# Nanobody recognition of a Synechococcales endonuclease domain protein

The target is a putative restriction endonuclease domain-containing protein from Synechococcales.

Target sequence: MFDSSTGFRLPDGSVLSPDASLVSQQRWETLSTQERRSFVPLCPDLVVELASPSDEGPRGLTALRRKMAVYQANGARLGWLLLPDECAVEVWPASGEPQRLEQLEWLEAGSEFPGLRLELAEIWAG

Starting nanobody, numbered sequentially along the chain: QVQLQESGGGLVQAGGSLRLSCAASGNPDATYDVGWYRQAPGKEREFVAAILLGIIKLYADSVKGRFTISRDNAKNTVYLQMNSLKPEDTAVYYCASLTTGYWGQGTQVTVSS

Every structure and binding outcome here is a computed prediction, and none has been measured.

## Trial 1: p.Tyr32Glu/p.Asp33Asn

The p.Tyr32Glu/p.Asp33Asn variant is expected to bind about as well as the starting design, which is kept. In the binder's CDR1, neither Tyr32 nor Glu32 holds a steady contact. Asn33 preserves the hydrogen bond from Asp33 to target Ser4, an interaction that needs no formal charge.

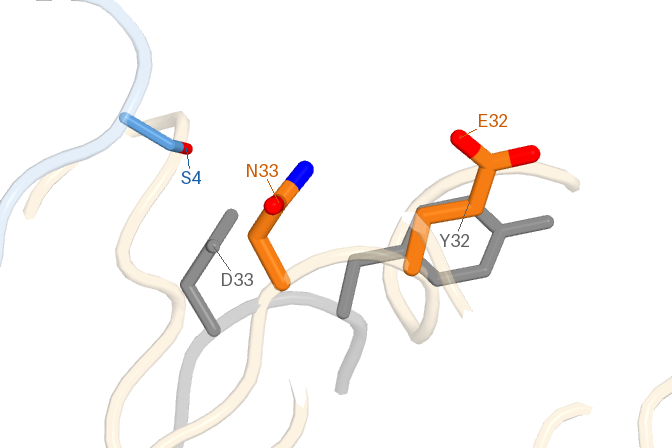
Swaps p.Tyr32Glu/p.Asp33Asn with target Ser4, showing old side chains in gray, new ones in orange and target residues in blue. These views use one predicted model apiece and draw its polar contacts as dashes; some don't hold up in repeat predictions, and the text doesn't count them.

## Trial 2: p.Leu52Ile/p.Tyr59Phe

The CDR2 swaps p.Leu52Ile/p.Tyr59Phe are predicted to leave affinity as it is, and neither is retained. Ile52 rests against target Ala20 as leucine does. Phe59 keeps tyrosine's contact with target Trp106 and its backbone hydrogen bond to target Arg117, while also meeting target Glu119. The tyrosine hydroxyl appears dispensable.

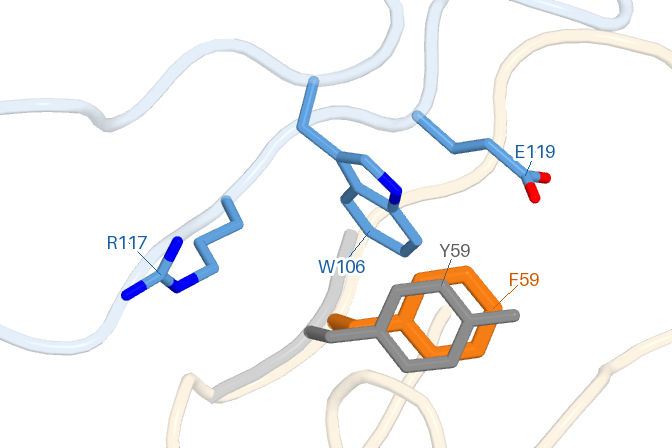
Swap p.Tyr59Phe with target Trp106, Arg117 and Glu119.

## Trial 3: p.Leu52Phe/p.Thr99Arg

Compared with the best design so far, p.Leu52Phe/p.Thr99Arg is judged better in predicted binding, and both swaps carry forward. Where Leu52 meets only target Ala20, the broader phenylalanine ring also covers target Phe2, Asp3 and Ser4. In CDR3, Thr99 merely grazes target Ser4, whereas the longer Arg99 lies against target Ser5. Either extension onto the target's N-terminal loop could explain the gain.

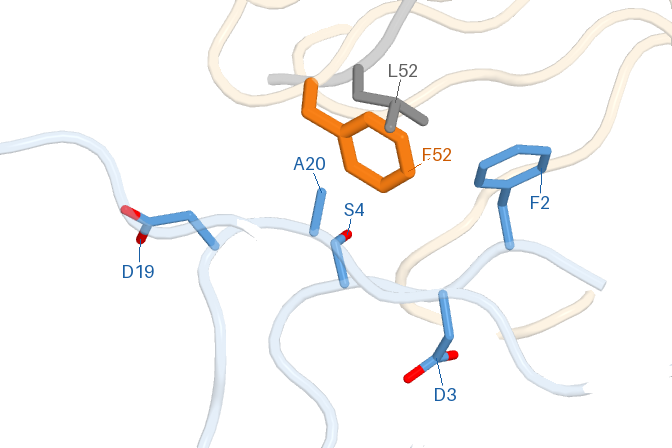
Swap p.Leu52Phe with target Phe2, Asp3, Ser4, Asp19 and Ala20.

## Trial 4: p.Tyr59Glu/p.Gly101Pro

With p.Tyr59Glu/p.Gly101Pro, computed affinity falls relative to the best design so far, and the pair is dropped. Glu59 only brushes target Gly115, giving up tyrosine's contacts with target Trp106 and Glu119 and its backbone bond to target Arg117. Binder Asp61 also loses its salt bridge to that arginine. Removing the ring plausibly unsettles this region, although Pro101, which like glycine has no steady contact, may strain CDR3.

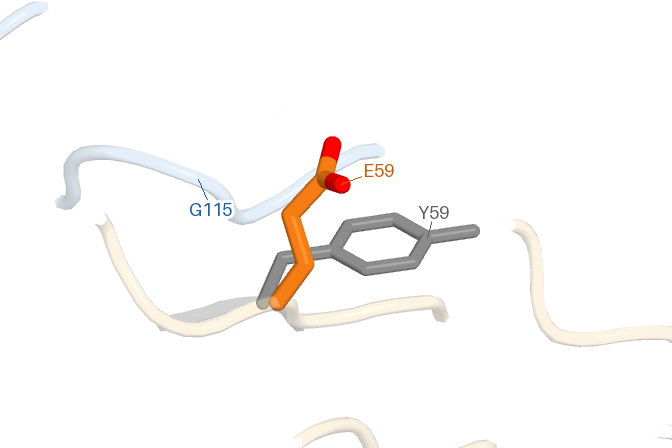
Swap p.Tyr59Glu with target Gly115, the old binder overlaid on the new pose.

## Trial 5: p.Leu53Ala/p.Tyr59Phe

Against the best design so far, p.Leu53Ala/p.Tyr59Phe is predicted to make a better binder, and both swaps are kept. Ala53 gives up leucine's contact with target Asp19, Phe59 reproduces the tyrosine's contacts, and binder Ile56 gains target Val48. Trimming a nonpolar group beside a carboxylate may let CDR2 settle more comfortably, but the alanine is never tested alone.

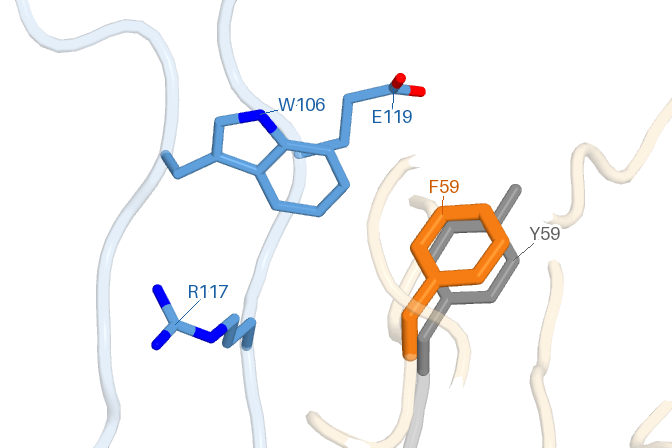
Swap p.Tyr59Phe with target Trp106, Arg117 and Glu119.

## Trial 6: p.Leu58Glu/p.Phe59Tyr

The p.Leu58Glu/p.Phe59Tyr variant is predicted to bind far less avidly than the best design so far and is discarded. It cannot be placed reliably on the target. In CDR2, Leu58 normally nestles against target Leu116 and Leu118, where a carboxylate would shed water without compensation. Since earlier designs accommodate Tyr59, the glutamate is the stronger suspect.

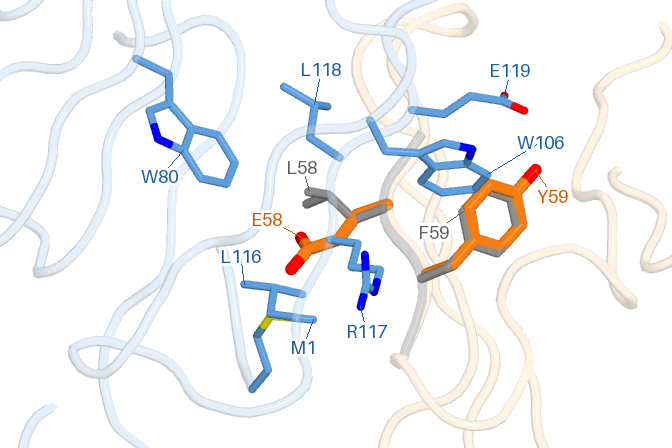
Swaps p.Leu58Glu/p.Phe59Tyr overlaid on the earlier design's pose, with target Trp80, Trp106 and Leu116 through Glu119.

## Trial 7: p.Phe52Leu/p.Arg99Ile

The swaps p.Phe52Leu/p.Arg99Ile weaken predicted affinity and are not kept. Leu52 still meets target Ala20 but trades target Asp3 for Phe2. Ile99 cannot form the hydrogen bond that Arg99 now makes to target Ser5, and only skims target Asp3. Binder Ile56 also leaves target Val48 and Leu50. The result fits trial 3, again without separating the two positions.

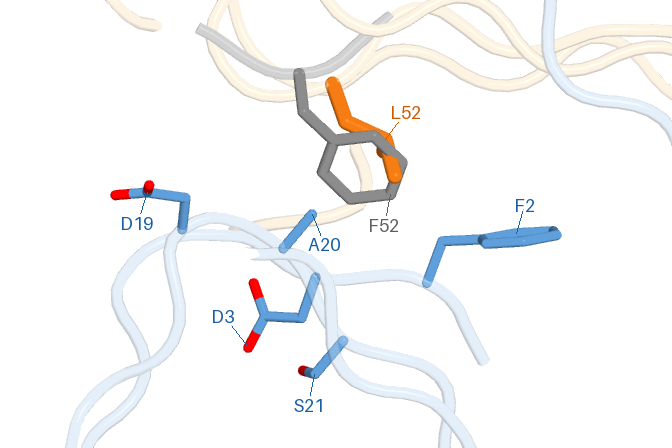
Swap p.Phe52Leu with target Phe2, Asp3, Asp19, Ala20 and Ser21.

## Trial 8: p.Lys57His/p.Phe59Tyr

Set beside the best design so far, p.Lys57His/p.Phe59Tyr is judged far worse in predicted binding and is dropped. In CDR2, His57 retains lysine's backbone bond to target Glu119, but hydrogen bonds to target Glu119 and Glu122 replace the salt bridge to Glu122. Tyr59 keeps the phenylalanine's contacts, while binder Ile56, Leu58 and Asp61 each lose one. A shorter, largely neutral histidine probably suits this acidic spot less well than lysine.

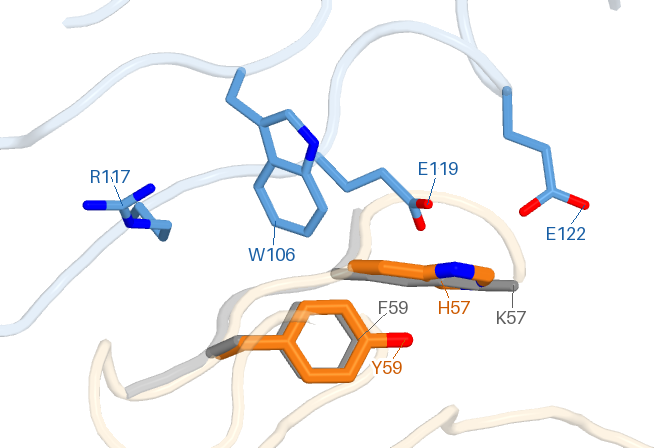
Swaps p.Lys57His/p.Phe59Tyr with target Trp106, Arg117, Glu119 and Glu122.

## Trial 9: p.Asp33Tyr/p.Leu58Val

With p.Asp33Tyr/p.Leu58Val, computed affinity drops far below that of the best design so far, and neither swap stays. No dependable binding arrangement emerges. Valine is nonpolar but may be too short to match the reach of Leu58 toward target Leu116 and Leu118. A bulky tyrosine replacing Asp33, which lightly touches target Ser5, could also interfere.

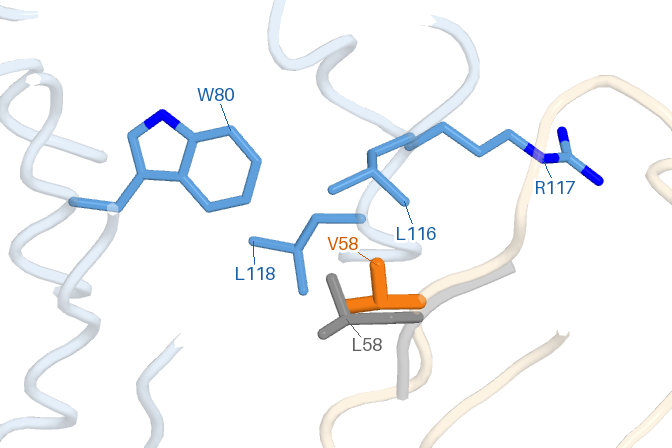
Swap p.Leu58Val with target Trp80, Leu116, Arg117 and Leu118.

## Trial 10: p.Phe52Lys/p.Leu58Asn

Against the best design so far, p.Phe52Lys/p.Leu58Asn is predicted to make a far poorer binder and is set aside. Its position on the target is uncertain. Lysine replaces the ring lying against target Asp3 and Ala20, and a polar amide replaces the leucine facing target Leu116 and Leu118. Losing nonpolar surface at both sites is a plausible cause.

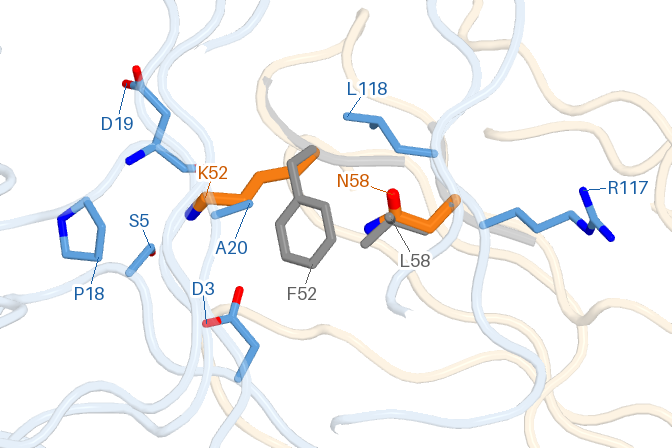
Swaps p.Phe52Lys/p.Leu58Asn overlaid on the earlier design's pose, with target Asp3, Asp19, Ala20, Arg117 and Leu118.

## Trial 11: p.Phe52Asn/p.Leu58Tyr

The p.Phe52Asn/p.Leu58Tyr variant is expected to bind far less avidly than the best design so far and is discarded. Again the complex lacks a trustworthy geometry. Asn52 removes the ring from target Ala20, while Tyr58 brings a rigid ring and a hydroxyl to the target's leucines. Together with the valine variant, this suggests that binder position 58 is sensitive to shape as well as polarity.

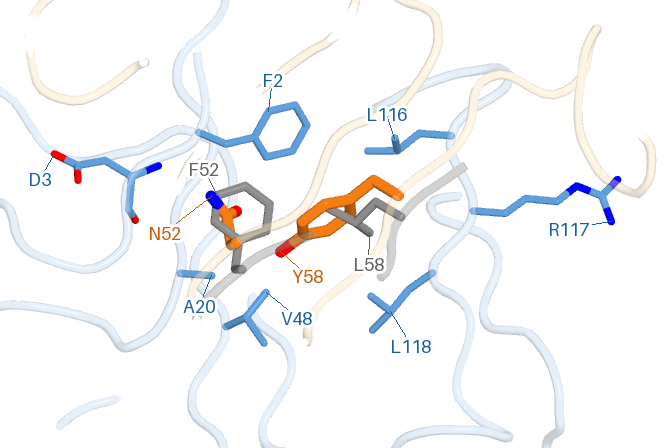
Swaps p.Phe52Asn/p.Leu58Tyr with target Phe2, Ala20, Val48, Leu116 and Leu118.

## Trial 12: p.Lys57Leu/p.Gly101Ile

The swaps p.Lys57Leu/p.Gly101Ile greatly weaken predicted affinity and are dropped. Leu57 keeps the backbone bond to target Glu119 but presents hydrocarbon to target Glu119 and Glu122, with no salt bridge. Ile101 makes only a glancing contact with target Met1, and binder Leu58 loses target Leu116. As with histidine, the missing positive charge at binder position 57 is a likely contributor.

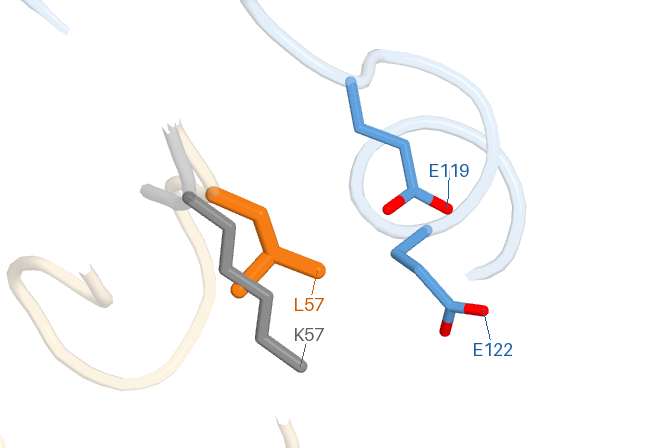
Swap p.Lys57Leu with target Glu119 and Glu122.

## Trial 13: p.Phe52Asn/p.Gly101Asn

Compared with the best design so far, p.Phe52Asn/p.Gly101Asn is judged worse in predicted binding and is not retained. Asn52 exchanges the ring's contacts with target Asp3 and Ala20 for a hydrogen bond to the backbone of target Asp19, while Asn101 grazes target Arg36. Binder Asp33 and Ala50 gain contacts, but Ile56 and Asp61 lose some. Asn52 is compatible with a defined complex here, which points toward Tyr58 as the greater problem in trial 11.

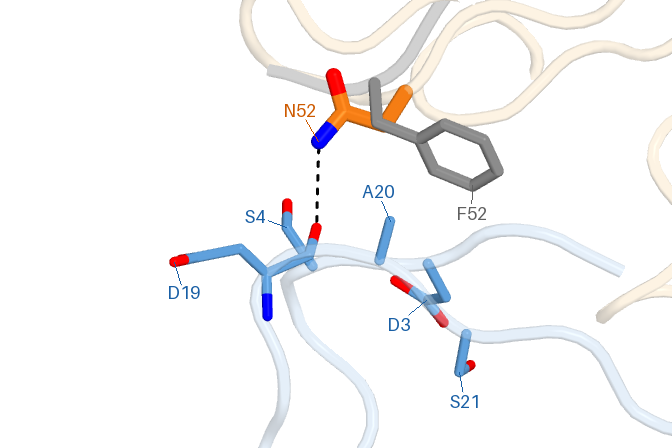
Swap p.Phe52Asn with target Asp3, Ser4, Asp19, Ala20 and Ser21.

## Trial 14: p.Phe52Tyr/p.Leu98Phe

With p.Phe52Tyr/p.Leu98Phe, computed affinity falls far below that of the best design so far, and both swaps are dropped. Tyr52 keeps target Ala20 but shifts from target Asp3 to Phe2. In CDR3, Leu98 only skims target Asp3 and Ser4, whereas Phe98 presses on target Phe2. Binder Leu58 loses target Leu116. Crowding around the target's phenylalanine is possible, though the contacts do not explain so large a decline.

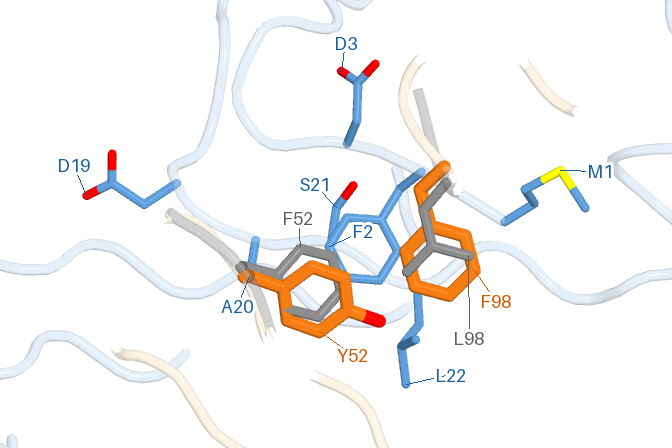
Swaps p.Phe52Tyr/p.Leu98Phe with target Met1, Phe2, Asp3, Ala20 and Leu22.

## Trial 15: p.Tyr102His

Against the best design so far, p.Tyr102His is predicted to make a better binder and carries forward. In CDR3, Tyr102 brushes target Arg37, whereas His102 has no steady partner. Elsewhere, binder Ile56 gains target Ala20 and loses Leu50, binder Leu58 gains target Leu22, and binder Arg99 reaches target Thr6. This lone swap earns the credit, apparently by an indirect adjustment of the fit.

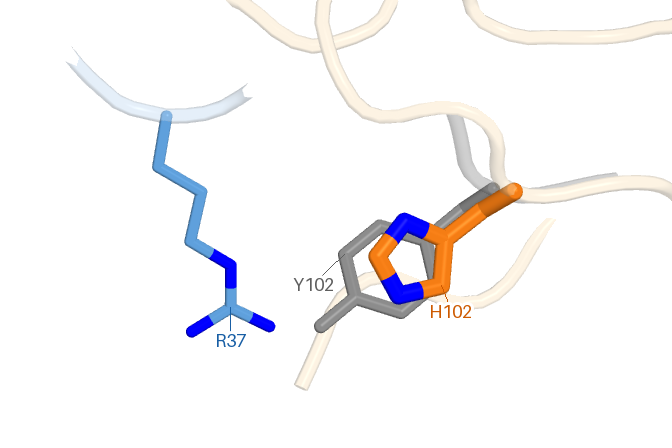
Swap p.Tyr102His with target Arg37.

## Trial 16: p.Ala30Ser/p.Tyr32Asp

The p.Ala30Ser/p.Tyr32Asp variant is predicted to bind less avidly than the best design so far and is set aside. Neither CDR1 position holds a steady contact before or after. Binder Asp33 gains target Ser4 and binder Phe47 gains target Phe2, but binder Tyr37 loses its hydrogen bond to the Phe2 backbone, and binder Ile56 leaves target Asp19 and Ala20. Any effect of the added polarity seems indirect.

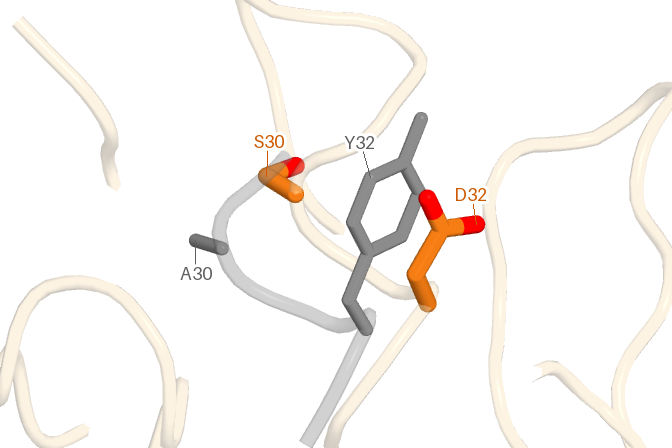
Swaps p.Ala30Ser/p.Tyr32Asp, with no target residue near enough to draw.

## Trial 17: p.Ala30Ser

Alone, p.Ala30Ser weakens predicted affinity and is not kept, so it may suffice to explain the preceding result. Ser30, like alanine, has no steady contact. Binder Ile56 moves from target Asp19 and Ala20 to Leu50, binder Leu58 loses target Leu22, and binder Leu98 gains target Phe2. The contacts do not reveal how one hydroxyl causes these shifts.

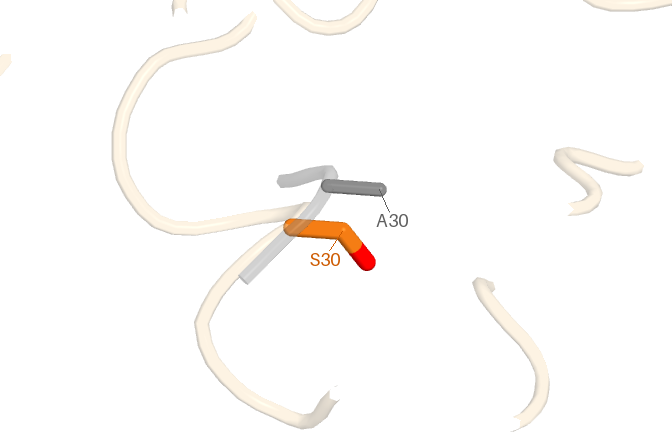
Swap p.Ala30Ser, with no target residue near enough to draw.

## Trial 18: p.Phe52Met/p.Arg99Gly

Set beside the best design so far, p.Phe52Met/p.Arg99Gly is judged worse in predicted binding and is discarded. Phe52 now sits against target Ala20 and Leu22, while flexible Met52 keeps Ala20 but leaves Leu22 for target Phe2, Asp3 and Ser4. Gly99 cannot replace arginine's contact with target Thr6. Despite gains around the target's N-terminus, binder Ile56 and Leu58 lose target Val48 and Leu22, respectively. Where contacts fall seems to matter more than their number.

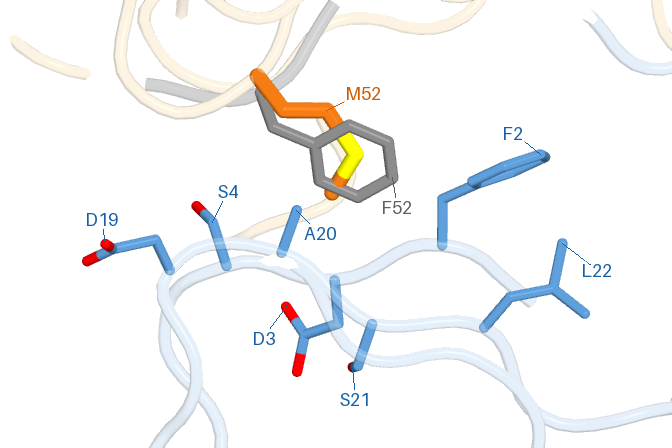
Swap p.Phe52Met with target Phe2, Asp3, Ser4, Ala20 and Leu22.

## Trial 19: p.Pro28Ile

With p.Pro28Ile, computed affinity decreases relative to the best design so far, and proline stays. Neither residue engages the target steadily. Binder Asp33 and Phe47 gain contacts, but binder Tyr37 loses its hydrogen bond to the target Phe2 backbone and binder Leu58 loses target Leu22. Proline restricts backbone rotation, so its removal may loosen CDR1.

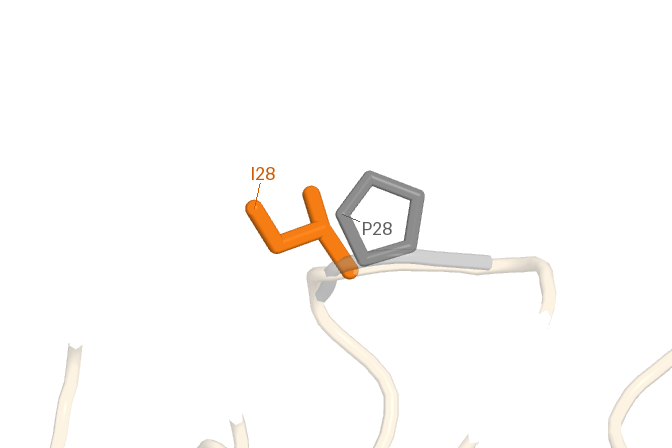
Swap p.Pro28Ile, with no target residue near enough to draw.

## The final design and what the target favors

The best design overall comes from trial 15 and carries p.Leu52Phe/p.Leu53Ala/p.Tyr59Phe/p.Thr99Arg/p.Tyr102His. It is predicted to bind far better than the start, with moderate confidence in the modelled interface.

Final sequence: QVQLQESGGGLVQAGGSLRLSCAASGNPDATYDVGWYRQAPGKEREFVAAIFAGIIKLFADSVKGRFTISRDNAKNTVYLQMNSLKPEDTAVYYCASLRTGHWGQGTQVTVSS

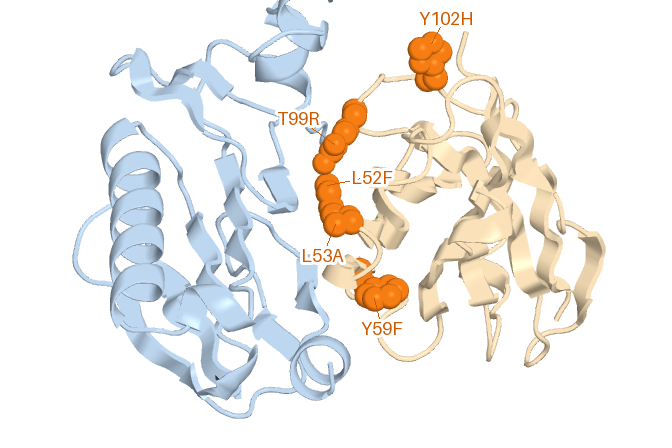
The whole final complex, with the target in pale blue, the binder in pale orange and side chains that differ from the start as orange spheres.

The predictions favor a CDR2 that pairs with the target's strand through backbone hydrogen bonds, from binder Lys57 to target Glu119 and from binder Phe59 to target Arg117. The side chains along this stretch each have a role. Binder position 57 favors a positive charge for target Glu122, position 58 a leucine for target Leu22, Leu116 and Leu118, and position 59 an aromatic ring for target Trp106. Nearby, binder Phe52 covers target Ala20 and Leu22, Ile55 and Ile56 meet target Leu50 and Val48, and a small residue suits position 53.

The binder's framework also contributes, although it is never varied: Asp61 forms a salt bridge with target Arg117, Phe47 meets target Leu116, and Tyr37 bonds to the target Phe2 backbone. In CDR3, the predictions favor the long Arg99 beside the target's N-terminal loop and histidine at 102.

They disfavor designs that replace binder Leu58, remove the charge at 57, put an acid at 59, exchange Phe52 or enlarge Leu98, though all such swaps come in pairs and their individual costs remain inferred. They also favor keeping binder Pro28 and Ala30, where single swaps lower predicted affinity without any steady contact with the target.